A helical minibinder against a PDDEXK-like domain from Planctomycetota

A histidine stood out at this site, set on a strand beside an arginine and a stretch of mostly hydrophobic sheet, with a loop rich in glycine and serine nearby. The target was the putative exodeoxyribonuclease 8 PDDEXK-like domain-containing protein from Planctomycetota, possibly just one domain of it. All structures and outcomes here were computed, and no affinity was measured.

Target sequence: MRIDYFSPASGGGIVDLKTCDDLTYFEADARRYGYAHQLAFYRAVLAVARGGELFPVHLIAIEKKPPFRCGVWRFHDDALASAQRENEAAIARLRECQSRDQWPSGYEEARVFDFI

Starting binder, 69 residues: MSFSKDIAEYFIKVAVDASPKIRKEGLGVDAFLRALVVVYVDITGDEENAESFLEEMKEAVKEYEKLNQ

Predicted starting complex, target first:
């Protein structure tokens, strides 16, 4: 289940709700699934709509099984700024691929398997 | 204290809108409401009204459920 995010019309910022099986591992899951990049994108879009204001970003995670623990995280501004920069670089790369009609995968050459 | 009141009213609306989805997934609505209070306090710093805000959200969700039975 996902609630995309809540409008910050009254100053509540961005709140995103996720579910998980085990809250103990949720931070690792968040890194793997790119939640910082997703939320940095939403914050950047909202900042454009709101004259540049950067809203706080909270993530709520609820366990799907007993004991149904619930965790709340606030993203550090530096983490979101870094993720935003990475998002912008990815968009610039995408635009370049489109303008050149070239879509390199990074696997165009043989790769060496050199471990024992 | 219109800033904190505006934020509280927004989160009550969120609680009412989200609670059916939370319940449909078999998740704990109470846990979700407690999490919203944590967010409210983190934004506003209003620890004094946190407990009354939680009770207000619980009543709003309960009233919504009565109207939809």
């Amino acid at each position: 289940m996902r609630i995309d995010y809540f409008s910050p019309a009254s100053g509540g910022g961005i709140v995103d709700l996720k579910t998980c099986d085990d809250l103990t591992y949720f931070e690792a899951d968040a890194r793997r699934y790119g939640y910082a990049h997703q939320l940095a994108f939403y914050r950047a879009v909202l900042a454009v709509a709101r004259g540049g204001e950067l809203f706080p970003v909270h993530l709520i995670a609820i366990e799907k099984k007993p004991p149904f623990r619930c965790g709340v995280w606030r993203f550090h501004d530096d983490a979101l700024a870094s993720a935003q920069r990475e998002n912008e670089a990815a968009i610039a790369r995408l635009r370049e691929c489109q303008s050149r009609d070239q879509w390199p995968s990074g696997y165009e050459e043989a790769r060496v398997f050199d471990f024992i | 204290m219109s800033f904190s009141k505006d934020i509280a009213e927004y989160f009550i609306k969120v609680a009412v809108d989200a609670s059916p989805k939370i319940r449909k997934e078999g998740l704990g609505v109470d846990a979700f409401l407690r999490a919203l209070v944590v967010v409210y306090v983190d934004i506003t710093g209003d620890e004094e009204n946190a407990e009354s805000f939680l009770e207000e959200m619980k009543e709003a969700v309960k009233e919504y459920e009565k109207l939809n039975q």

At the start, the binder's first helix lay along the target loop from F6 to G13 and reached M1, V15 and L17. Its second helix crossed the target's sheet over I60, C70 and V72, ending near the histidine, H58, and the arginine, R74.

The first mutant, G28→N in the loop between the binder's helices, was predicted to bind more tightly than the starting design. Glycine had made no consistent contact, whereas asparagine rested against target F68. A side chain here probably put an unused aromatic surface to work. This mutant became the current lead.

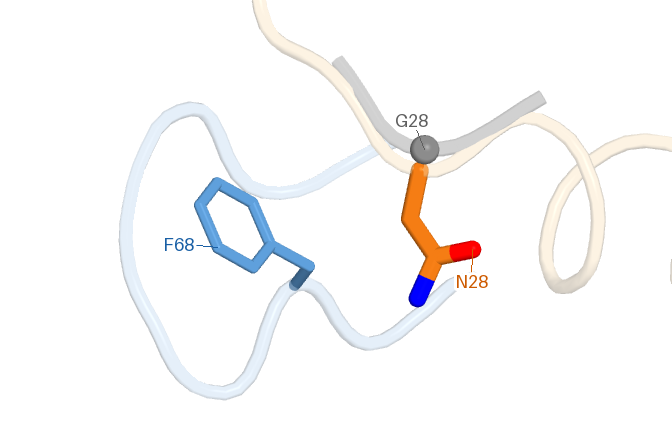
G28→N beside target F68, with the old residue in gray, the new side chain in orange and the target in blue. These views use one predicted model apiece and draw its polar contacts as dashes; a bond that most other predictions lack is treated as absent in the text.

D6→E + Y10→F, both in the first helix, raised predicted affinity. D6 had no lasting contact, and E6 only grazed target S10 and G11. Y10 had lain against target P8, A9 and G12, while F10 exchanged A9 for V15, plausibly because a ring without a hydroxyl suited that nonpolar side chain. Binder L36 also gained target I60, and binder I22 left L17. This mutant alone could not separate the substitutions, and both were carried forward.

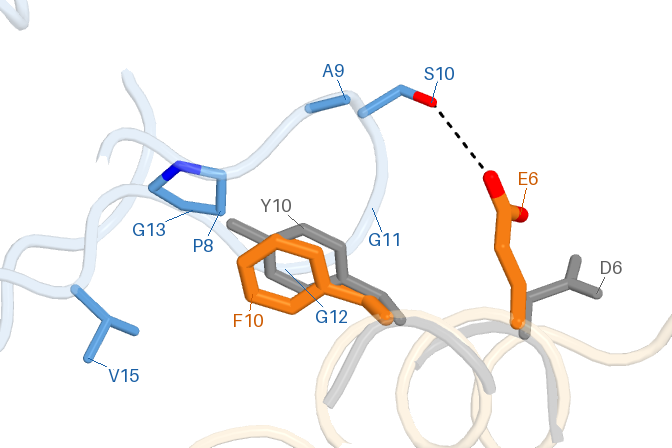
D6→E + Y10→F against target P8 through G13 and V15.

With D42→Y in the second helix, predicted affinity was lower. Aspartate had formed a hydrogen bond to target H58 and a salt bridge with R74. Tyrosine still leaned on H58 but made neither polar interaction, suggesting that ring packing could not replace a carboxylate there. D42 stayed.

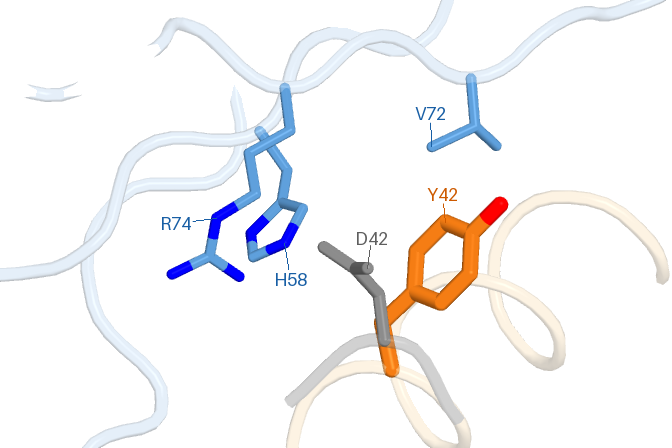
D42→Y with target H58, V72 and R74.

G26→M, in the binder's loop, left predicted affinity about the same. Glycine and methionine alike only brushed target F68, so the added hydrophobic surface apparently found little to cover. It was not kept.

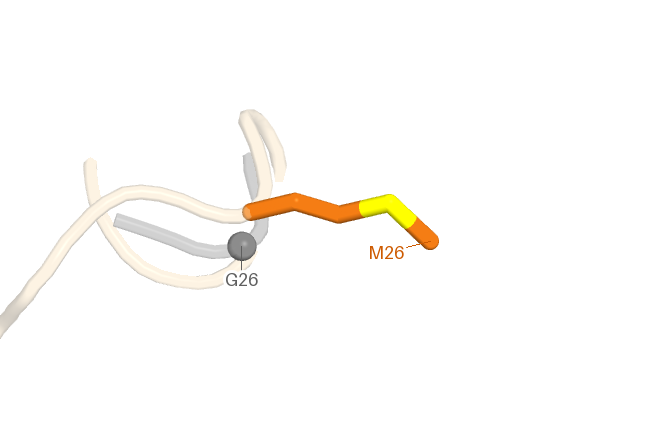
G26→M, with no target residue near enough to be drawn.

The second-helix mutant L36→R was predicted to bind far more weakly and was dropped. Leucine had sat against target I60, but arginine merely skimmed V15 and I60, probably because its charge was unwelcome on that nonpolar surface. Other contacts shifted too: binder I7, F11 and I22 lost target G11, V15 and I62, respectively, while binder F3, L27 and A31 picked up S10, T19 and F68.

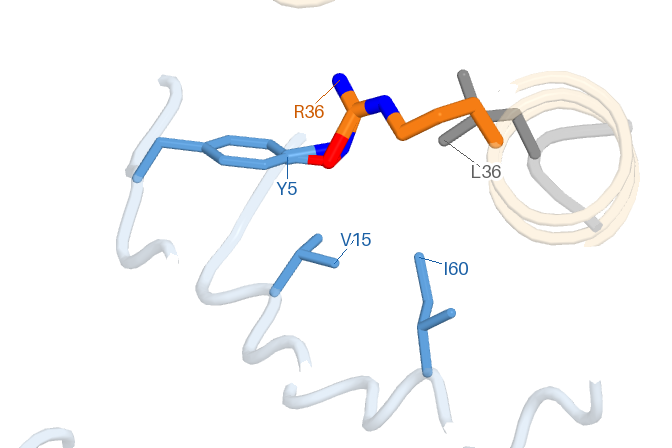
L36→R near target Y5, V15 and I60.

F10→I + D42→W, a substitution in each helix, gave far lower predicted affinity and was discarded. The mutant could not be placed reliably on the target, so its contacts were unknown. It removed both the ring that had met target P8, G12 and V15 and the carboxylate that had held H58 and R74, and either loss could have contributed.

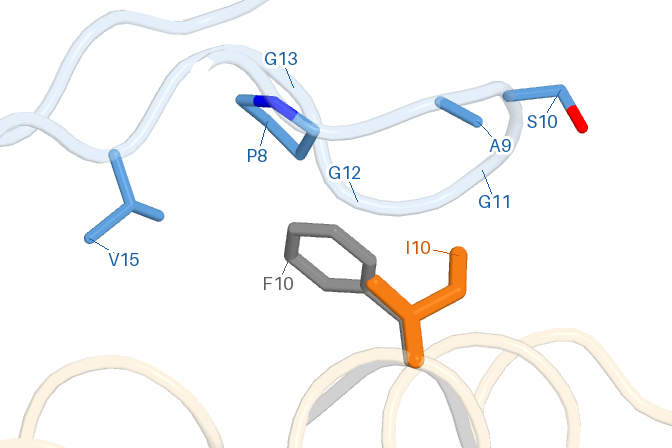
F10→I, with the mutant overlaid on the earlier pose, beside target P8 through G13 and V15.

E25→W + D42→Y was predicted to bind far more weakly, and no dependable binding arrangement emerged. In the current lead, E25 at the end of the first helix lay against target M1, and D42 paired with target H58 and R74. D42→Y alone had cost less, so the bulky tryptophan probably added to the damage, at least in this combination. Neither was kept.

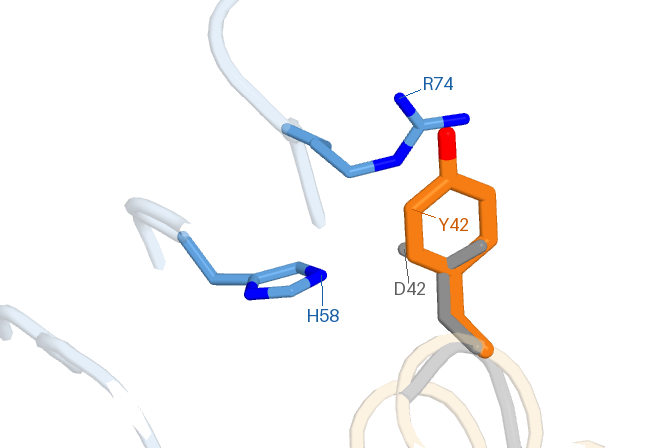
D42→Y, with the mutant overlaid on the earlier pose, beside target H58 and R74.

The reversion F10→Y lowered predicted affinity. Tyrosine touched target A9 in place of P8, G12 and V15. Binder I22 moved from target I62 to L17, and binder A31 and F32 lost C70 and I60. Since E6 remained, this comparison isolated the advantage of phenylalanine, perhaps because the hydroxyl was awkward to bury near target V15. F10 was retained.

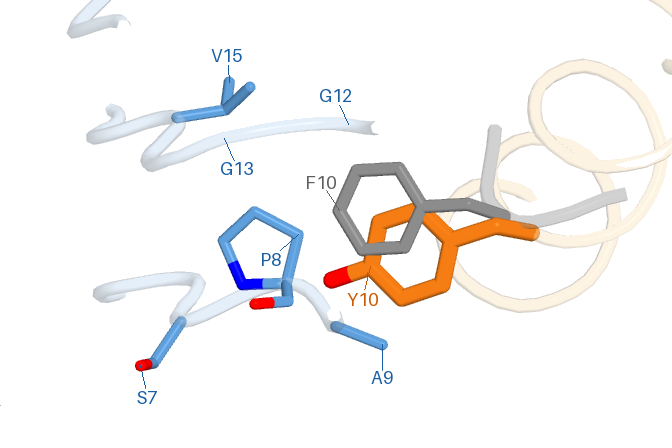
F10→Y among target S7, P8, A9, G12, G13 and V15.

The F10→Q mutant was predicted to bind more weakly and was set aside. Glutamine met target S7 instead of the ring's former partners. Binder I7 and F11 lost target G11 and V15, and binder I22 again traded I62 for L17. A flexible polar side chain seemed a poor substitute for a broad nonpolar face.

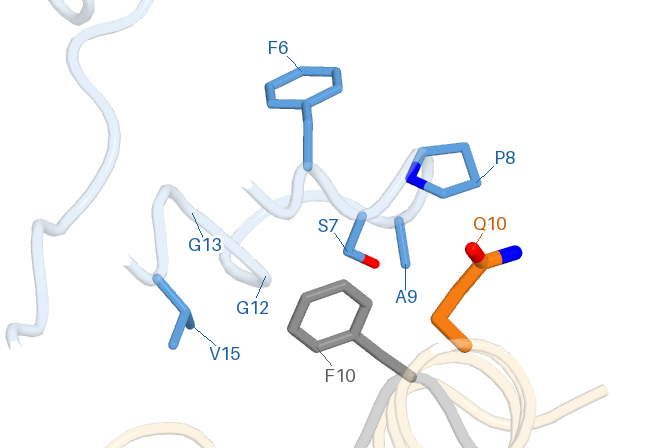
F10→Q near target F6 through A9, G12, G13 and V15.

For I7→L, in the first helix, predicted affinity was higher. The side chain's contact moved from target G11 to S10, and binder F10 gained target Y5 and F6, although binder F11 lost V15. Moving the branch point away from the backbone may have let the helix settle differently against the loop, bringing the aromatic residues together. This became the current lead, with E6, F10 and N28 retained.

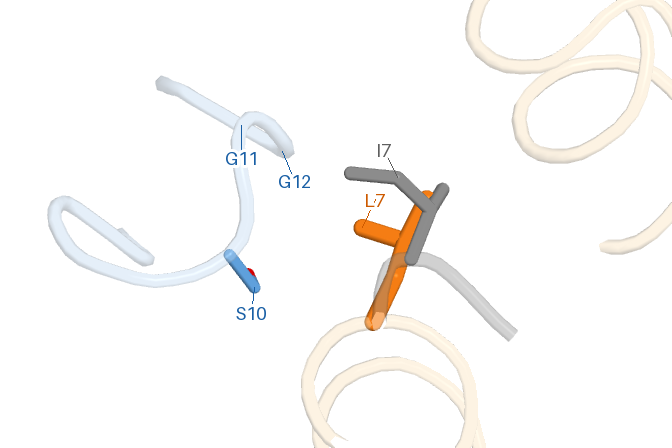
I7→L beside target S10, G11 and G12.

A35→Y, midway along the second helix, sharply lowered predicted affinity and was rejected. Alanine had sat directly on target I60. The mutant had no trustworthy placement, but a likely explanation was that tyrosine could not fit where the helix ran so close to the sheet.

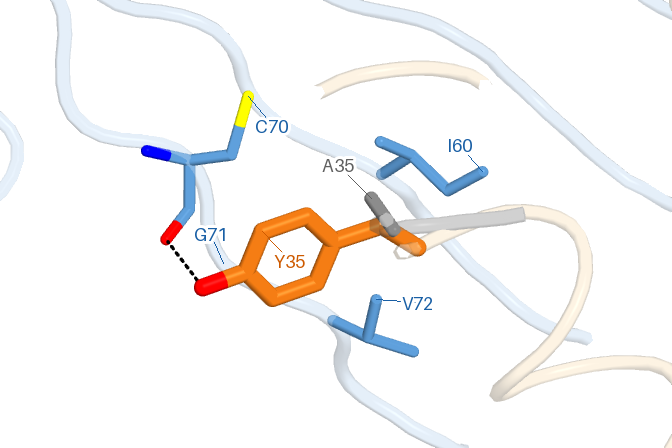
A35→Y with target I60, C70, G71 and V72.

Predicted affinity was essentially unchanged by F10→W. Tryptophan covered target Y5, F6, S7 and V15, as phenylalanine now did, and added a hydrogen bond to the F6 backbone. Binder K21 also reached target I3. The site evidently had room for a larger ring, though the extra contacts brought no clear benefit, and F10 stayed.

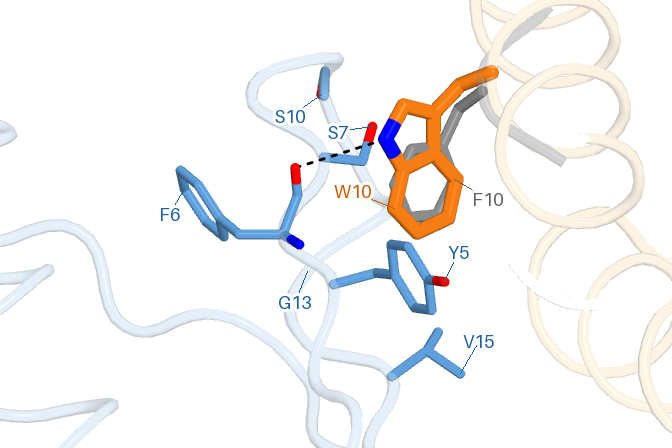
F10→W among target Y5, F6, S7, S10, G13 and V15.

A35→E was predicted to bind far more weakly and was not adopted. Glutamate lay against target C70, G71 and V72, giving up alanine's contact with I60. Burying a charge probably carried a cost, but with neutral tyrosine also disfavored, limited space was the simplest shared explanation.

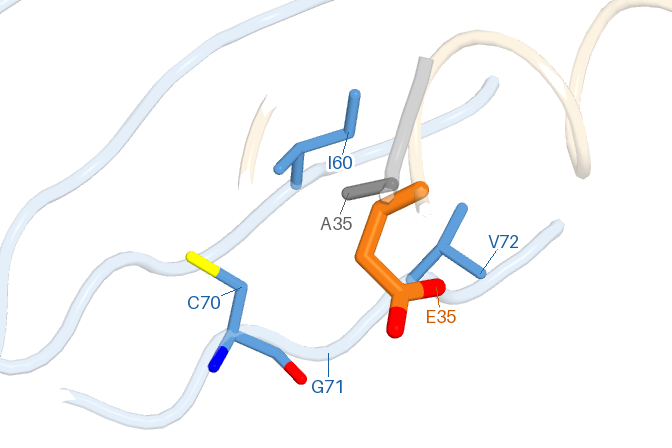
A35→E against target I60, C70, G71 and V72.

I22→L, late in the first helix, made little difference to predicted affinity. Leucine preserved the contact with target I62 and also reached M1. Either branched hydrophobic side chain appeared adequate, and the current lead kept isoleucine.

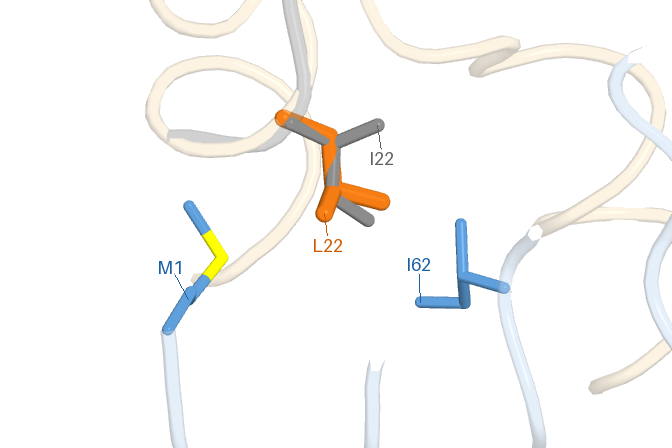
I22→L with target M1 and I62.

With L7→F, the binder was predicted to bind more weakly. Phenylalanine lay on target G11 and G12 instead of S10, and binder I43 lost its contact with G12. The larger ring may have disturbed how this loop fitted against both helices. L7 remained.

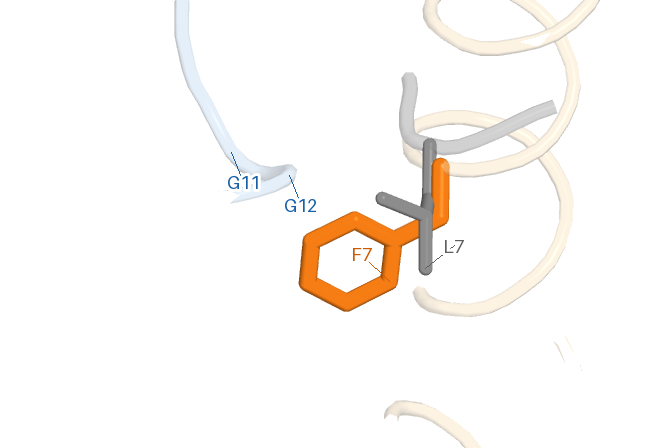
L7→F near target G11 and G12, with the old binder overlaid on the new pose.

The first-helix mutant D17→Q had about the same predicted affinity as the current lead. Aspartate had both touched target Y5 and hydrogen-bonded to it, while glutamine kept only the packing, and binder I43 gained target G11. That hydrogen bond therefore seemed dispensable, though the substitution was not carried forward.

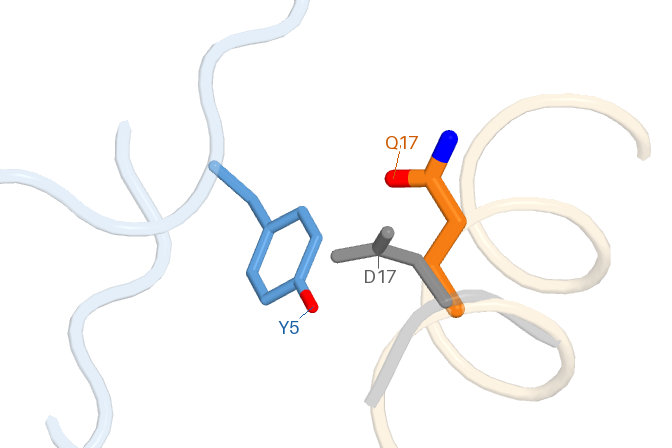
D17→Q beside target Y5.

L27→F + N28→E, in the binder's loop, gave much lower predicted affinity. F27 kept leucine's contacts with target I62 and K64 and added M1, T19 and E63, while binder K21 and I22 gained target I3 and L17. E28 stayed on target F68 but lacked the backbone hydrogen bond that N28 made in the current lead. Losing that bond or crowding the loop might have outweighed the wider contact. Neither substitution was tested alone, and both were dropped.

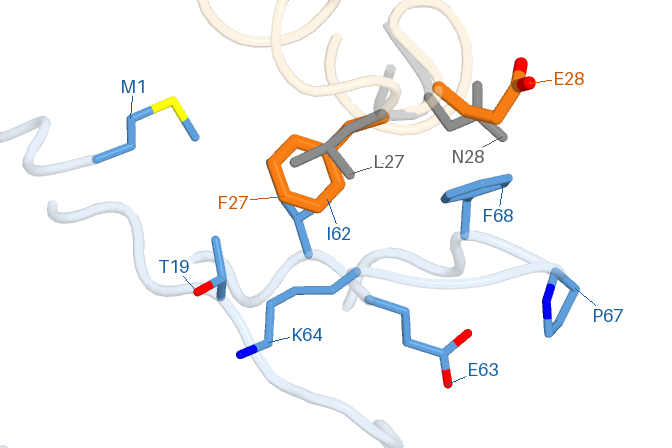
L27→F + N28→E among target M1, T19, I62, E63, K64, P67 and F68.

Reverting with E6→D left predicted affinity roughly level. Both acids rested on target S10, and binder F10 gained target G12. Side-chain length seemed unimportant here, which supported Y10→F as the main source of the earlier paired gain. E6 was kept.

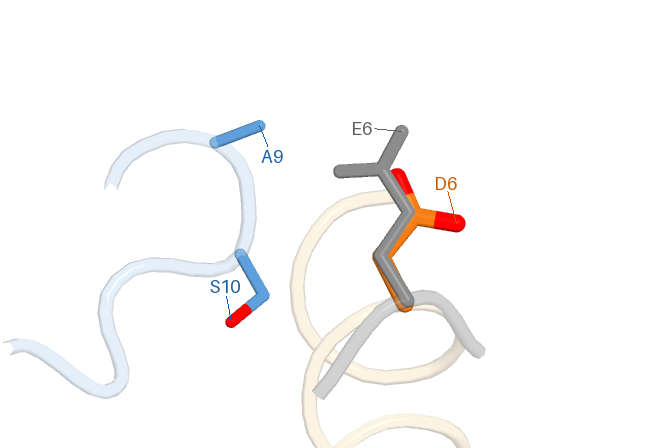
E6→D beside target A9 and S10.

The best design overall carried D6→E + I7→L + Y10→F + G28→N. It was predicted to bind far more tightly than the starting design, with a confidently modelled interface.

Final sequence: MSFSKELAEFFIKVAVDASPKIRKEGLNVDAFLRALVVVYVDITGDEENAESFLEEMKEAVKEYEKLNQ

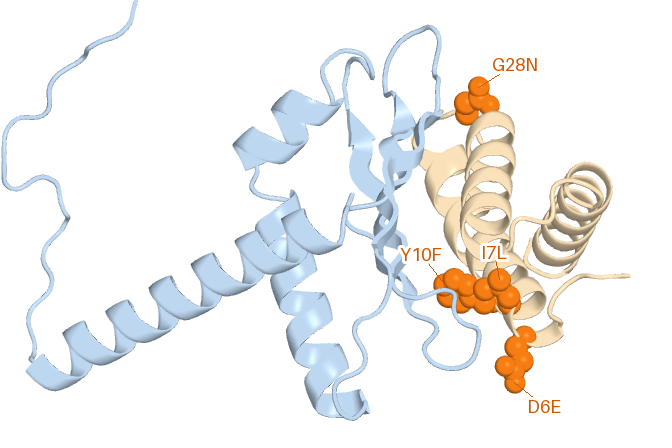
The final complex, with the target in pale blue, the binder in pale orange and the side chains changed from the start as orange spheres.

Along the target's sheet, the predictions favored a closely fitting nonpolar helix with a polar anchor. That meant a small alanine at binder position 35 and a hydrophobic leucine at 36, both over target I60, and aspartate at 42 to engage target H58 and R74. Binder A31, F32, V38, V39 and I43 completed this face but were never varied.

On the first helix, they favored leucine at 7 against target S10, and phenylalanine or tryptophan at 10 against target Y5, F6, S7 and V15. In the binder's loop, asparagine at 28 was preferred to glycine beside target F68. Binder positions 6, 17, 22 and 26 tolerated the alternatives tried.

The predictions argued against bulk or charge at binder position 35, arginine at 36, an aromatic replacement for D42, tyrosine or glutamine at 10, phenylalanine at 7, and L27→F + N28→E together. Reaching more of the target did not by itself raise predicted affinity.